The chemical problem at this site is how to cover exposed leucine, isoleucine and valine side chains while accommodating the arginines and glutamates around them. The target is a DUF7673 family protein from an unclassified Pseudomonas, possibly just one domain of it, and the binder is an antibody Fv. All structures and outcomes here are model predictions, untested by experiment.

Target sequence: MIPYEAKPTPVHKTIVGEKIIAAIRILIRAATTGESDAEPVAAFLLAWHDPIVYGGFSIQDLWGMEESARNAAAILFAWISDNRATPQDLELELVFEAIGARWAN

Starting Fv: VH: DVQLKQSGPGLVQPSQSLSITCTVSGFSLTDYGVHWVRQSPGKGLEWLGVIFGNSKTAYNAAFISRLTISKDNSKSQVFFKMNSLQANDTGIYYCGRLFDDGGLDYWGQGTSVTVSS VL: DIQMTQTTSSLSASLGDRVTISCRASQDVEEFINWYQQKPDGTVKLLIYYVSRLASGVPSRFSGSGSGTDYSLTISNLEQEDIATYFCQQSFFAPTTFGGGTKLEIK

The two are predicted to dock like this:
């Protein structure tokens, strides 16, 4: 059974560190507007967002990212390892589902 | 030939439920999400929630306790149900197809809803 | 929630004019800005998405620009059919939010 959080309350991200917010914003922009590295960046983000629906992320796909996105992914990954939070907890579920709809293959 | 057609009468008694069906054609509900937005004199355009192609939902926190969005993919129908309506829920309710980057490229014709005693 | 502000609620212009409608977000929304046209009969259509991309079937006299918190919609060579209310929307943060609208009238 999915817990009562099937309709979860948004989490205000203004208390999350600026470095992490900046990394997330870089990755979202790359997944949305990047040409060559949009797909591997989207896969990274979607694996964080909802791996049941969108699958996991291949670590070797980091090699397909531009340096700024790769650095942002490293920063975000380290933060995720210490913080059990999802894009929904940061009020980003709509933009992450939009990324999913574009790249859901 | 993308269309979203809304059903449902617009007069609702206070504390009752509102049900609107959005019937879509020209696309599959498994490929596109459908948003619900209302327009009222007091709050303008207000997002209520979405059901995505993968059937996940997201709701505006202001409505989450009384709003349920569901669908039947085989019938090309999206269902909107909101409980406990009050006078300030009066407005025009729209369904809209989710397009790229969160925009809604096709909208239903709107369902005018009046909540009166 | 992100507040979207269209400070001009009503705008009057002549046919053939160039009109700019402004929209400000209460914080940076990463250019996830969309624009809508609502005709007097209530019909709504998407004009612009992701700041500046024209939606299908929209005339090239419509354009969008902006970054950070400040965005605008420009209508060049204003035509009679452009009588409508124009709304901006941010789609980066949940809930997605709309501006209050700018009603455009001809003359």
């Amino acid at each position: 059974m999915i817990p009562y959080e099937a309709k979860p309350t948004p989490v205000h991200k203004t208390i999350v560190g600026e470095k992490i917010i900046a990394a997330i914003r870089i990755l979202i922009r790359a997944a949305t507007t990047g040409e060559s590295d949009a797909e591997p960046v989207a896969a990274f983000l979607l694996a964080w967002h909802d791996p049941i629906v969108y699958g996991g992320f291949s670590i070797q796909d980091l090699w397909g990212m531009e340096e700024s996105a790769r650095n942002a992914a490293a920063i975000l990954f380290a933060w995720i390892s210490d913080n059990r939070a999802t894009p929904q907890d940061l009020e980003l579920e709509l933009v992450f589902e939009a990324i999913g709809a574009r790249w859901a293959n | 030939d993308v269309q979203l057609k809304q059903s449902g009468p617009g007069l609702v008694q206070p504390s009752q439920s509102l049900s609107i069906t959005c019937t879509v054609s020209g696309f599959s509900l498994t490929d596109y999400g459908v948003h619900w937005v209302r327009q009222s004199p007091g709050k303008g355009l207000e997002w209520l929630g979405v059901i995505f192609g993968n059937s996940k939902t997201a709701y505006n926190a202001a409505f989450i306790s009384r709003l349920t969005i569901s669908k039947d993919n085989s019938k090309s129908q999206v269902f909107f149900k909101m409980n406990s309506l009050q006078a300030n829920d009066t407005g025009i309710y729209y369904c809209g197809r989710l397009f790229d980057d969160g925009g809604l490229d096709y909208w239903g014709q709107g369902t005018s809803v009046t909540v009166s005693s | 929630d992100i507040q979207m502000t269209q400070t001009t609620s009503s705008l009057s212009a002549s046919l053939g004019d160039r009109v700019t409608i402004s929209c400000r977000a209460s914080q940076d929304v990463e250019e996830f800005i969309n624009w809508y046209q609502q005709k007097p009969d209530g019909t709504v259509k998407l004009l612009i998405y992701y700041v500046s991309r024209l939606a299908s079937g929209v005339p090239s006299r419509f354009s969008g620009s902006g970054s950070g918190t400040d965005y605008s919609l420009t209508i060049s060579n204003l035509e009679q059919e452009d009588i409508a209310t124009y709304f901006c929307q941010q789609s980066f943060f949940a809930p997605t939010t709309f501006g209050g609208g700018t009603k455009l009238e001809i003359k």

Numbering is sequential along each chain. H: and L: mark the binder's heavy and light chains, and unprefixed residues belong to the target.

The site is mostly helical. At the start, CDR-L1 faces Arg25, Ile28 and Arg29, CDR-L3 lies along Glu91, Leu92 and Leu94, and CDR-H2 meets Asp50, Tyr54 and Glu97. Each mutant is built on and compared with the current lead, initially this Fv.

L:p.Arg53His/L:p.Phe93Asn is predicted to impair binding. In CDR-L2, histidine removes a like-charge encounter with Arg102 but finds no lasting partner. In CDR-L3, L:Phe93 rests against Leu92, whereas asparagine only skims that loop. The binder also repositions, and H:Asn54 loses its hydrogen bond to Tyr54. Lost nonpolar contact may outweigh any electrostatic relief, though the two changes cannot be separated.

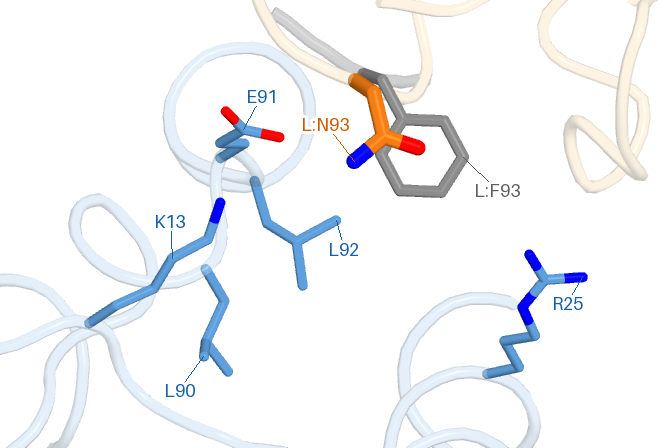
L:p.Phe93Asn beside Leu90, Glu91 and Leu92, with the old side chain gray, the new one orange and target residues blue. Each close-up shows one of several predicted models, with close polar atoms joined by dashes; the text follows the consensus of the predictions, so the two can differ.

H:p.Phe52Met/L:p.Arg53Tyr ranks about level with the current lead and is not kept. Methionine takes over the CDR-H2 phenylalanine's contact with Glu97, and tyrosine removes the charge near Arg102 without engaging the target. H:His35 gains a hydrogen bond to Glu97 while H:Asn54 loses its bonds to Tyr54 and Glu97, so gains and losses may cancel.

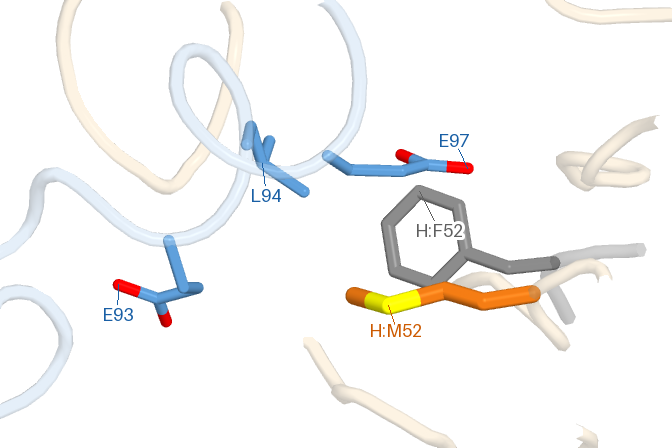
H:p.Phe52Met near Glu93, Leu94 and Glu97.

With H:p.Phe52Trp/L:p.Phe93Tyr, predicted affinity falls. Tryptophan reaches Leu94 as well as Glu97, and tyrosine keeps the Leu92 contact while hydrogen bonding to Arg25. However, the L:Asp28 salt bridge to Arg25 and the H:Asn54 bond to Glu97 disappear. The larger rings may be displacing more useful interactions than they add.

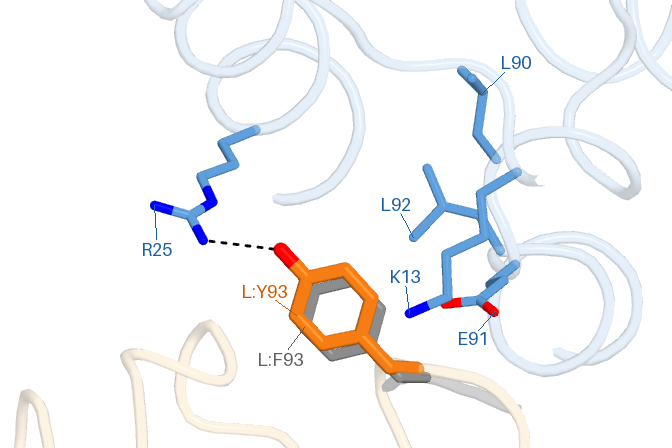
L:p.Phe93Tyr near Arg25, Glu91 and Leu92.

H:p.Gly102Leu is predicted to strengthen binding and becomes the current lead. The CDR-H3 glycine has no consistent contact with the target, while leucine settles against Leu94, Val95 and Ala98. This nonpolar face of a helix suits a hydrocarbon side chain, and shielding it from water probably supplies the gain.

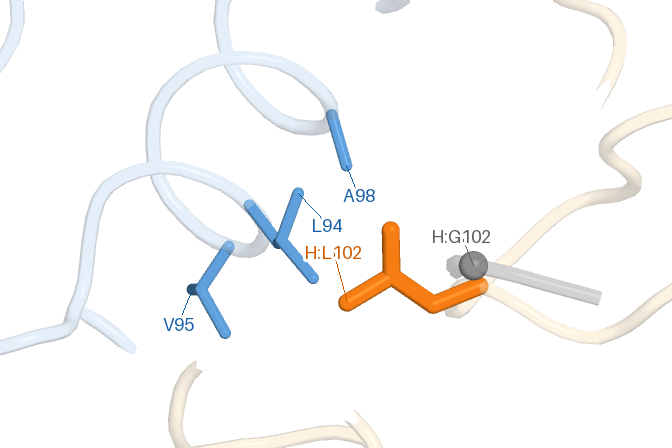
H:p.Gly102Leu with Leu94, Val95 and Ala98.

L:p.Phe92Val ranks far worse. The CDR-L3 phenylalanine spans Ile28, Leu92 and Val95, but valine loses Ile28 and only grazes the others. A new contact between L:Tyr50 and Arg29 does not compensate. Being hydrophobic is apparently insufficient here without the size to bridge these residues.

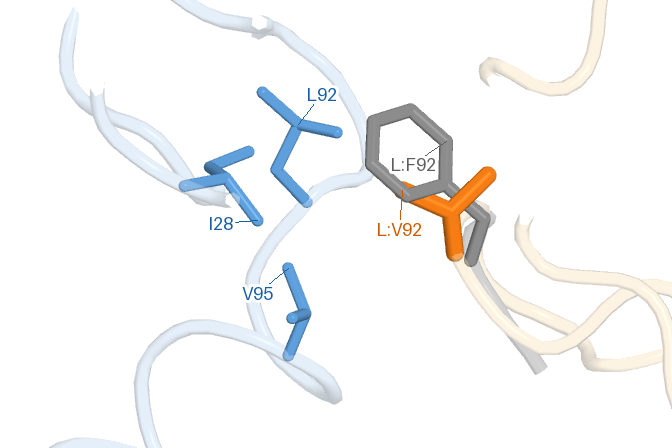
L:p.Phe92Val with Ile28, Leu92 and Val95.

H:p.Leu102Asp/L:p.Phe93Gln is computed to be strongly unfavorable. Aspartate hardly meets the Leu94, Val95 and Ala98 surface that leucine covers, and glutamine leans on Glu91 instead of Leu92. Both replace a nonpolar contact with a group that prefers water, a plausible cost in each case, although their shares are unknown.

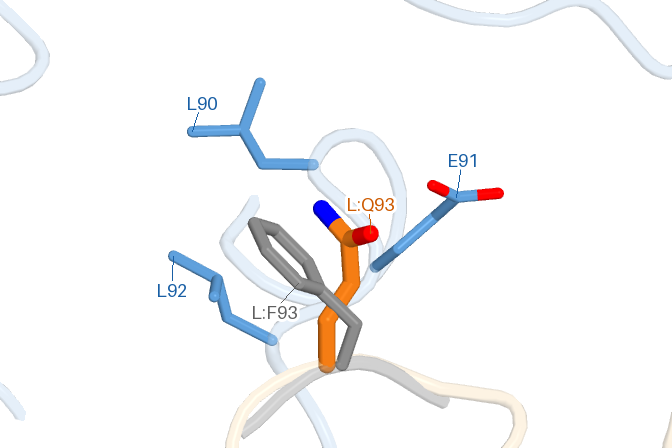
L:p.Phe93Gln beside Leu90, Glu91 and Leu92.

H:p.Asn54Gly is predicted to weaken binding. In the current lead, this CDR-H2 asparagine hydrogen bonds to Tyr54, and glycine leaves the position without a regular partner. Losing that bond is the simplest explanation, though a more flexible loop could contribute.

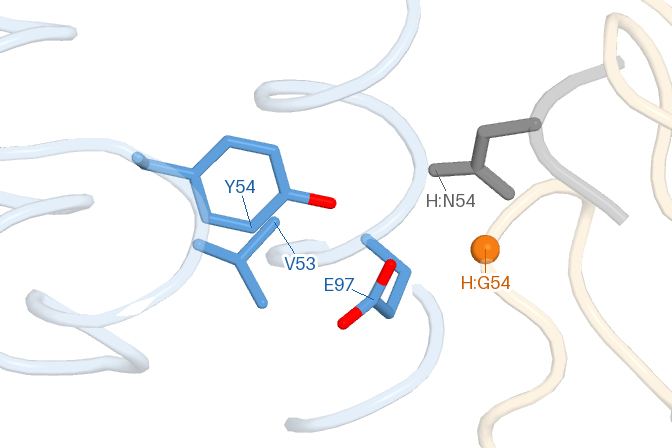
H:p.Asn54Gly near Val53, Tyr54 and Glu97.

Predicted affinity rises with H:p.Asp101Leu/L:p.Ala94Ser, and both changes are carried forward. In CDR-H3, an aspartate that only brushes Arg102 gives way to a leucine lying against Thr32, whose methyl group offers a nonpolar surface. In CDR-L3, serine retains alanine's backbone hydrogen bond with Glu91 and its Leu94 contact, and adds a hydrogen bond to Glu93. This mutant alone cannot show which change matters.

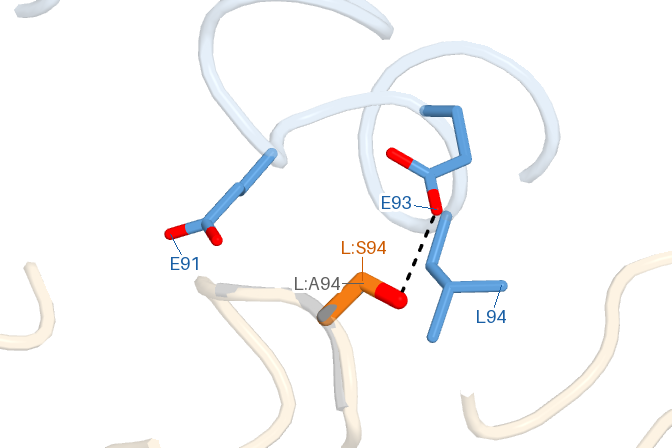
L:p.Ala94Ser with Glu91, Glu93 and Leu94.

H:p.Leu98Glu leaves predicted affinity essentially unchanged, so the current lead stays. The leucine has no persistent target contact, and glutamate just reaches Ala98. Such marginal involvement may explain why a new charge is tolerated in this part of CDR-H3.

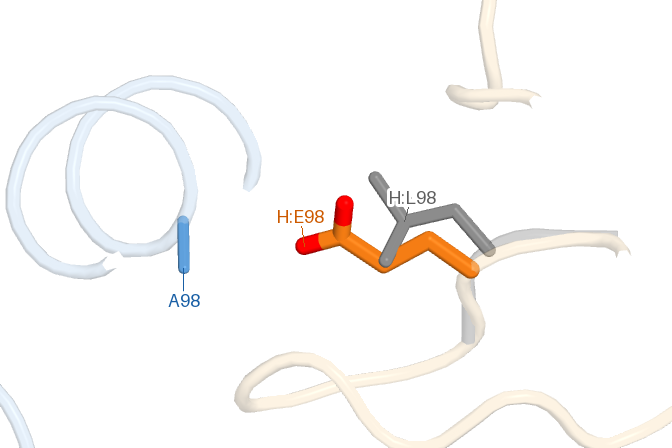
H:p.Leu98Glu near Ala98.

H:p.Leu102Val is computed to be unfavorable. Valine fails to maintain any of leucine's contacts with Leu94, Val95 and Ala98. Taken with glycine and aspartate at this position, it suggests that the side chain needs both nonpolar character and enough length to reach the helix.

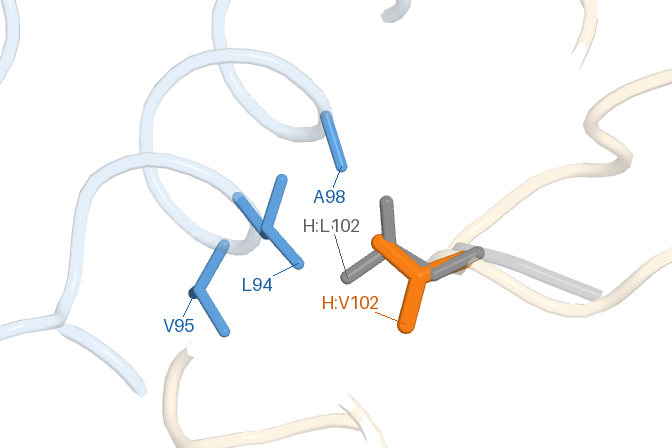
H:p.Leu102Val with Leu94, Val95 and Ala98.

H:p.Val50Ala ranks worse. The CDR-H2 valine touches Leu94 only lightly, and alanine falls short of it. So small a contact hardly explains the result, and valine may also support neighboring binder side chains.

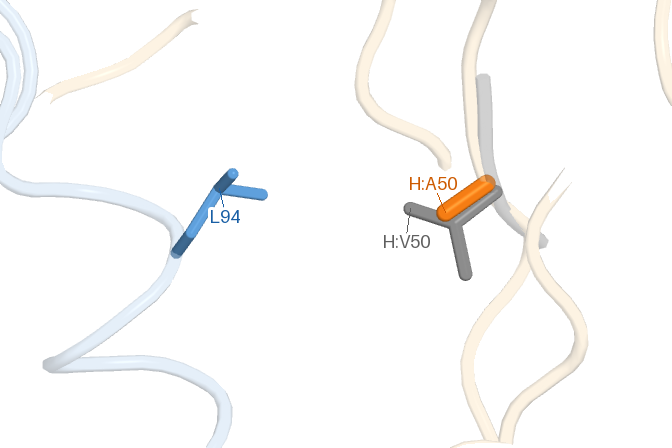
H:p.Val50Ala near Leu94.

H:p.Leu98Glu/L:p.Thr96Ser is predicted to improve binding, making it the current lead. Glutamate again just reaches Ala98, while the CDR-L3 serine touches Leu94 more lightly than threonine does. Since the glutamate alone is neutral on the same background, the gain points to the serine or to the combination. The contacts do not explain it, although removing a methyl group might ease crowding.

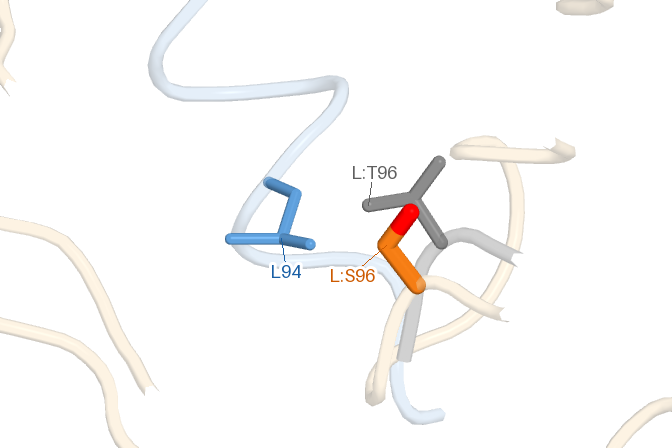
L:p.Thr96Ser beside Leu94.

Predicted affinity drops with L:p.Phe32Leu/L:p.Ser96Ile. The CDR-L1 phenylalanine covers Ile28 and Val95, whereas leucine only grazes Val95. Isoleucine restores closer contact with Leu94, but H:Leu102 loses Val95, H:Leu101 loses Arg102, and H:Asn54 loses its bond to Glu97. The missing ring, the extra bulk at L:96, or both could be responsible.

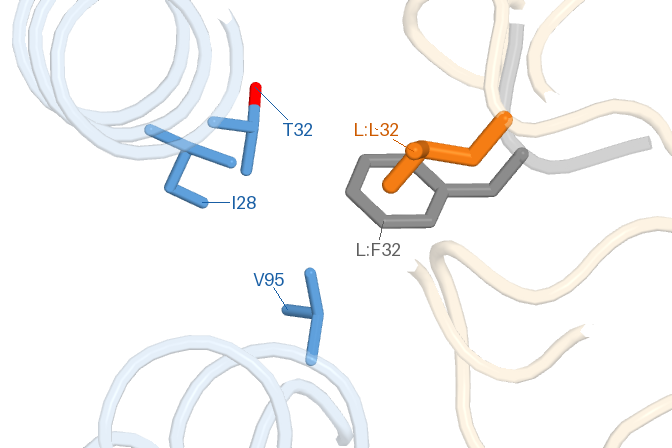
L:p.Phe32Leu near Ile28, Thr32 and Val95.

L:p.Asp28Asn/L:p.Phe93Leu makes no clear difference to predicted binding and is not adopted. The CDR-L1 asparagine gives up aspartate's salt bridge to Arg25 but still hydrogen bonds to it and lies against it. Leucine preserves the Leu92 contact and adds Glu91. Elsewhere, L:Tyr50 gains a hydrogen bond to Thr32 and L:Phe92 loses Val95. Each replacement seems to retain much of the original role, though opposing effects could be hidden.

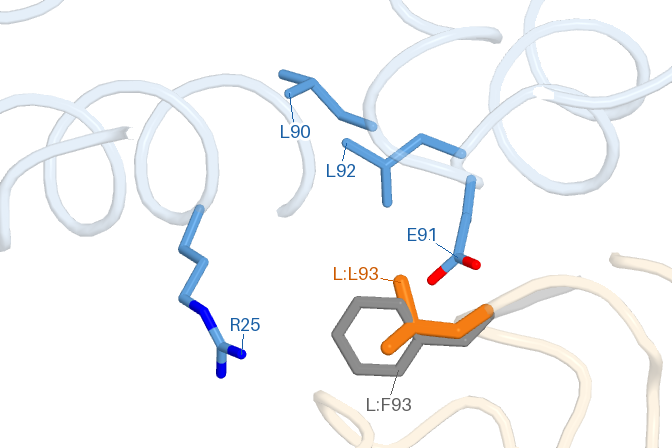
L:p.Phe93Leu near Arg25, Glu91 and Leu92.

The reversion L:p.Ser94Ala ranks about the same, and serine stays. Alanine loses the hydrogen bond to Glu93 but keeps the backbone bond with Glu91 and the Leu94 contact. The hydroxyl therefore seems to add little, perhaps because water serves Glu93 equally well. This suggests that H:p.Asp101Leu supplied most of the earlier paired gain, although the background now differs.

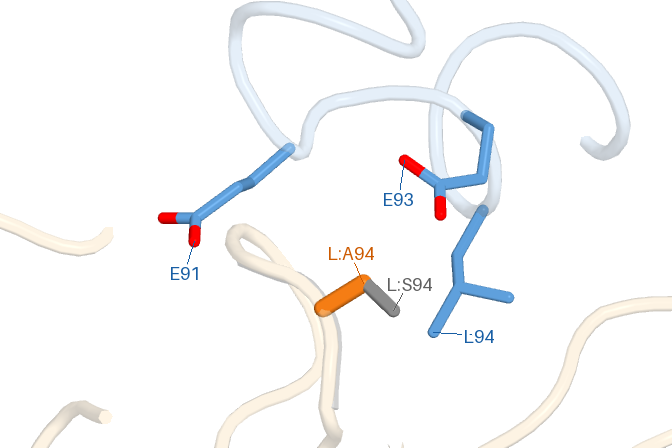
L:p.Ser94Ala with Glu91, Glu93 and Leu94.

H:p.Thr57Asn is computed to be neutral and is left out. Neither threonine nor asparagine engages the target consistently from this CDR-H2 position, so the swap probably just exchanges one polar group for another outside the interface.

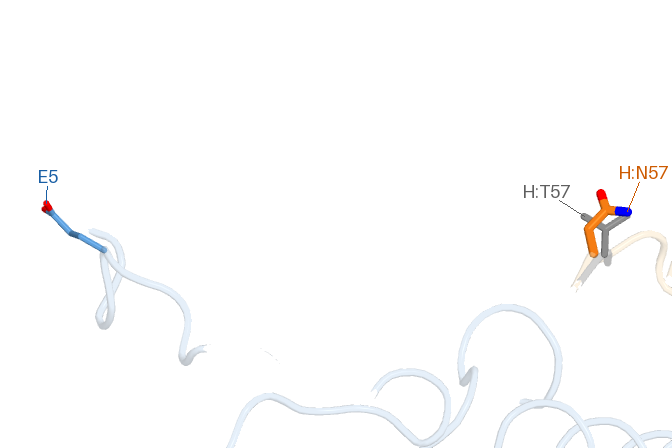
H:p.Thr57Asn near Glu5.

L:p.Tyr50Trp is predicted to impair binding. The CDR-L2 tyrosine sits against Thr33, while tryptophan lies against Arg29 instead. Across the interface, H:Phe52 and H:Asn54 gain contact with Ala101, but the H:Asn54 bond to Glu97 and the H:Leu101 contact with Arg102 are lost. The larger ring seems to nudge the Fv into a poorer overall fit.

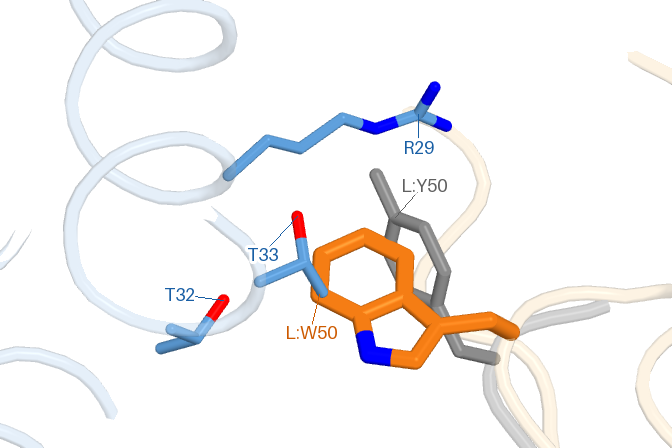
L:p.Tyr50Trp near Arg29, Thr32 and Thr33, with the old binder laid onto the new pose.

The best design overall carries H:p.Leu98Glu/H:p.Asp101Leu/H:p.Gly102Leu/L:p.Ala94Ser/L:p.Thr96Ser. It ranks far better than the starting Fv, and its interface is predicted with confidence.

Final Fv: VH: DVQLKQSGPGLVQPSQSLSITCTVSGFSLTDYGVHWVRQSPGKGLEWLGVIFGNSKTAYNAAFISRLTISKDNSKSQVFFKMNSLQANDTGIYYCGREFDLLGLDYWGQGTSVTVSS VL: DIQMTQTTSSLSASLGDRVTISCRASQDVEEFINWYQQKPDGTVKLLIYYVSRLASGVPSRFSGSGSGTDYSLTISNLEQEDIATYFCQQSFFSPSTFGGGTKLEIK

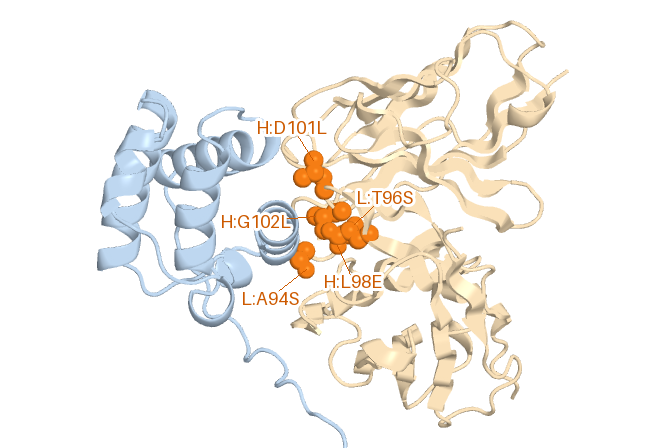
The whole final complex, with the target pale blue, the binder pale orange and side chains that differ from the start as orange spheres.

For this target, the predictions favor nonpolar side chains large enough to cover the patch formed by Ile28, Leu92, Leu94, Val95 and Ala98. The clearest cases are leucine at H:102 and phenylalanine at L:92, both of which fare worse as valine. Paired changes give less direct support for leucine at H:101 against Thr32, phenylalanine at L:32, and phenylalanine or leucine at L:93. Near Leu94, the favored arrangement is valine at H:50, serine at L:96, and alanine or serine at L:94, whose backbone bonds to Glu91.

Around that patch, the models favor asparagine at H:54 for Tyr54 and tyrosine at L:50 for Thr33. The final design also keeps salt bridges from H:Lys56 to Asp50 and Glu97, H:Asp100 to Arg102, and L:Asp28 and L:Glu30 to the Arg25 and Arg29 region. Their individual worth is not isolated, and the charge at L:28 may be dispensable.

The predictions argue against shortening the central hydrophobic side chains, and less directly against polar replacements at H:102 and L:93. Tryptophan is disfavored at L:50 and possibly at H:52, and in both cases the added contacts come with the loss of established ones elsewhere.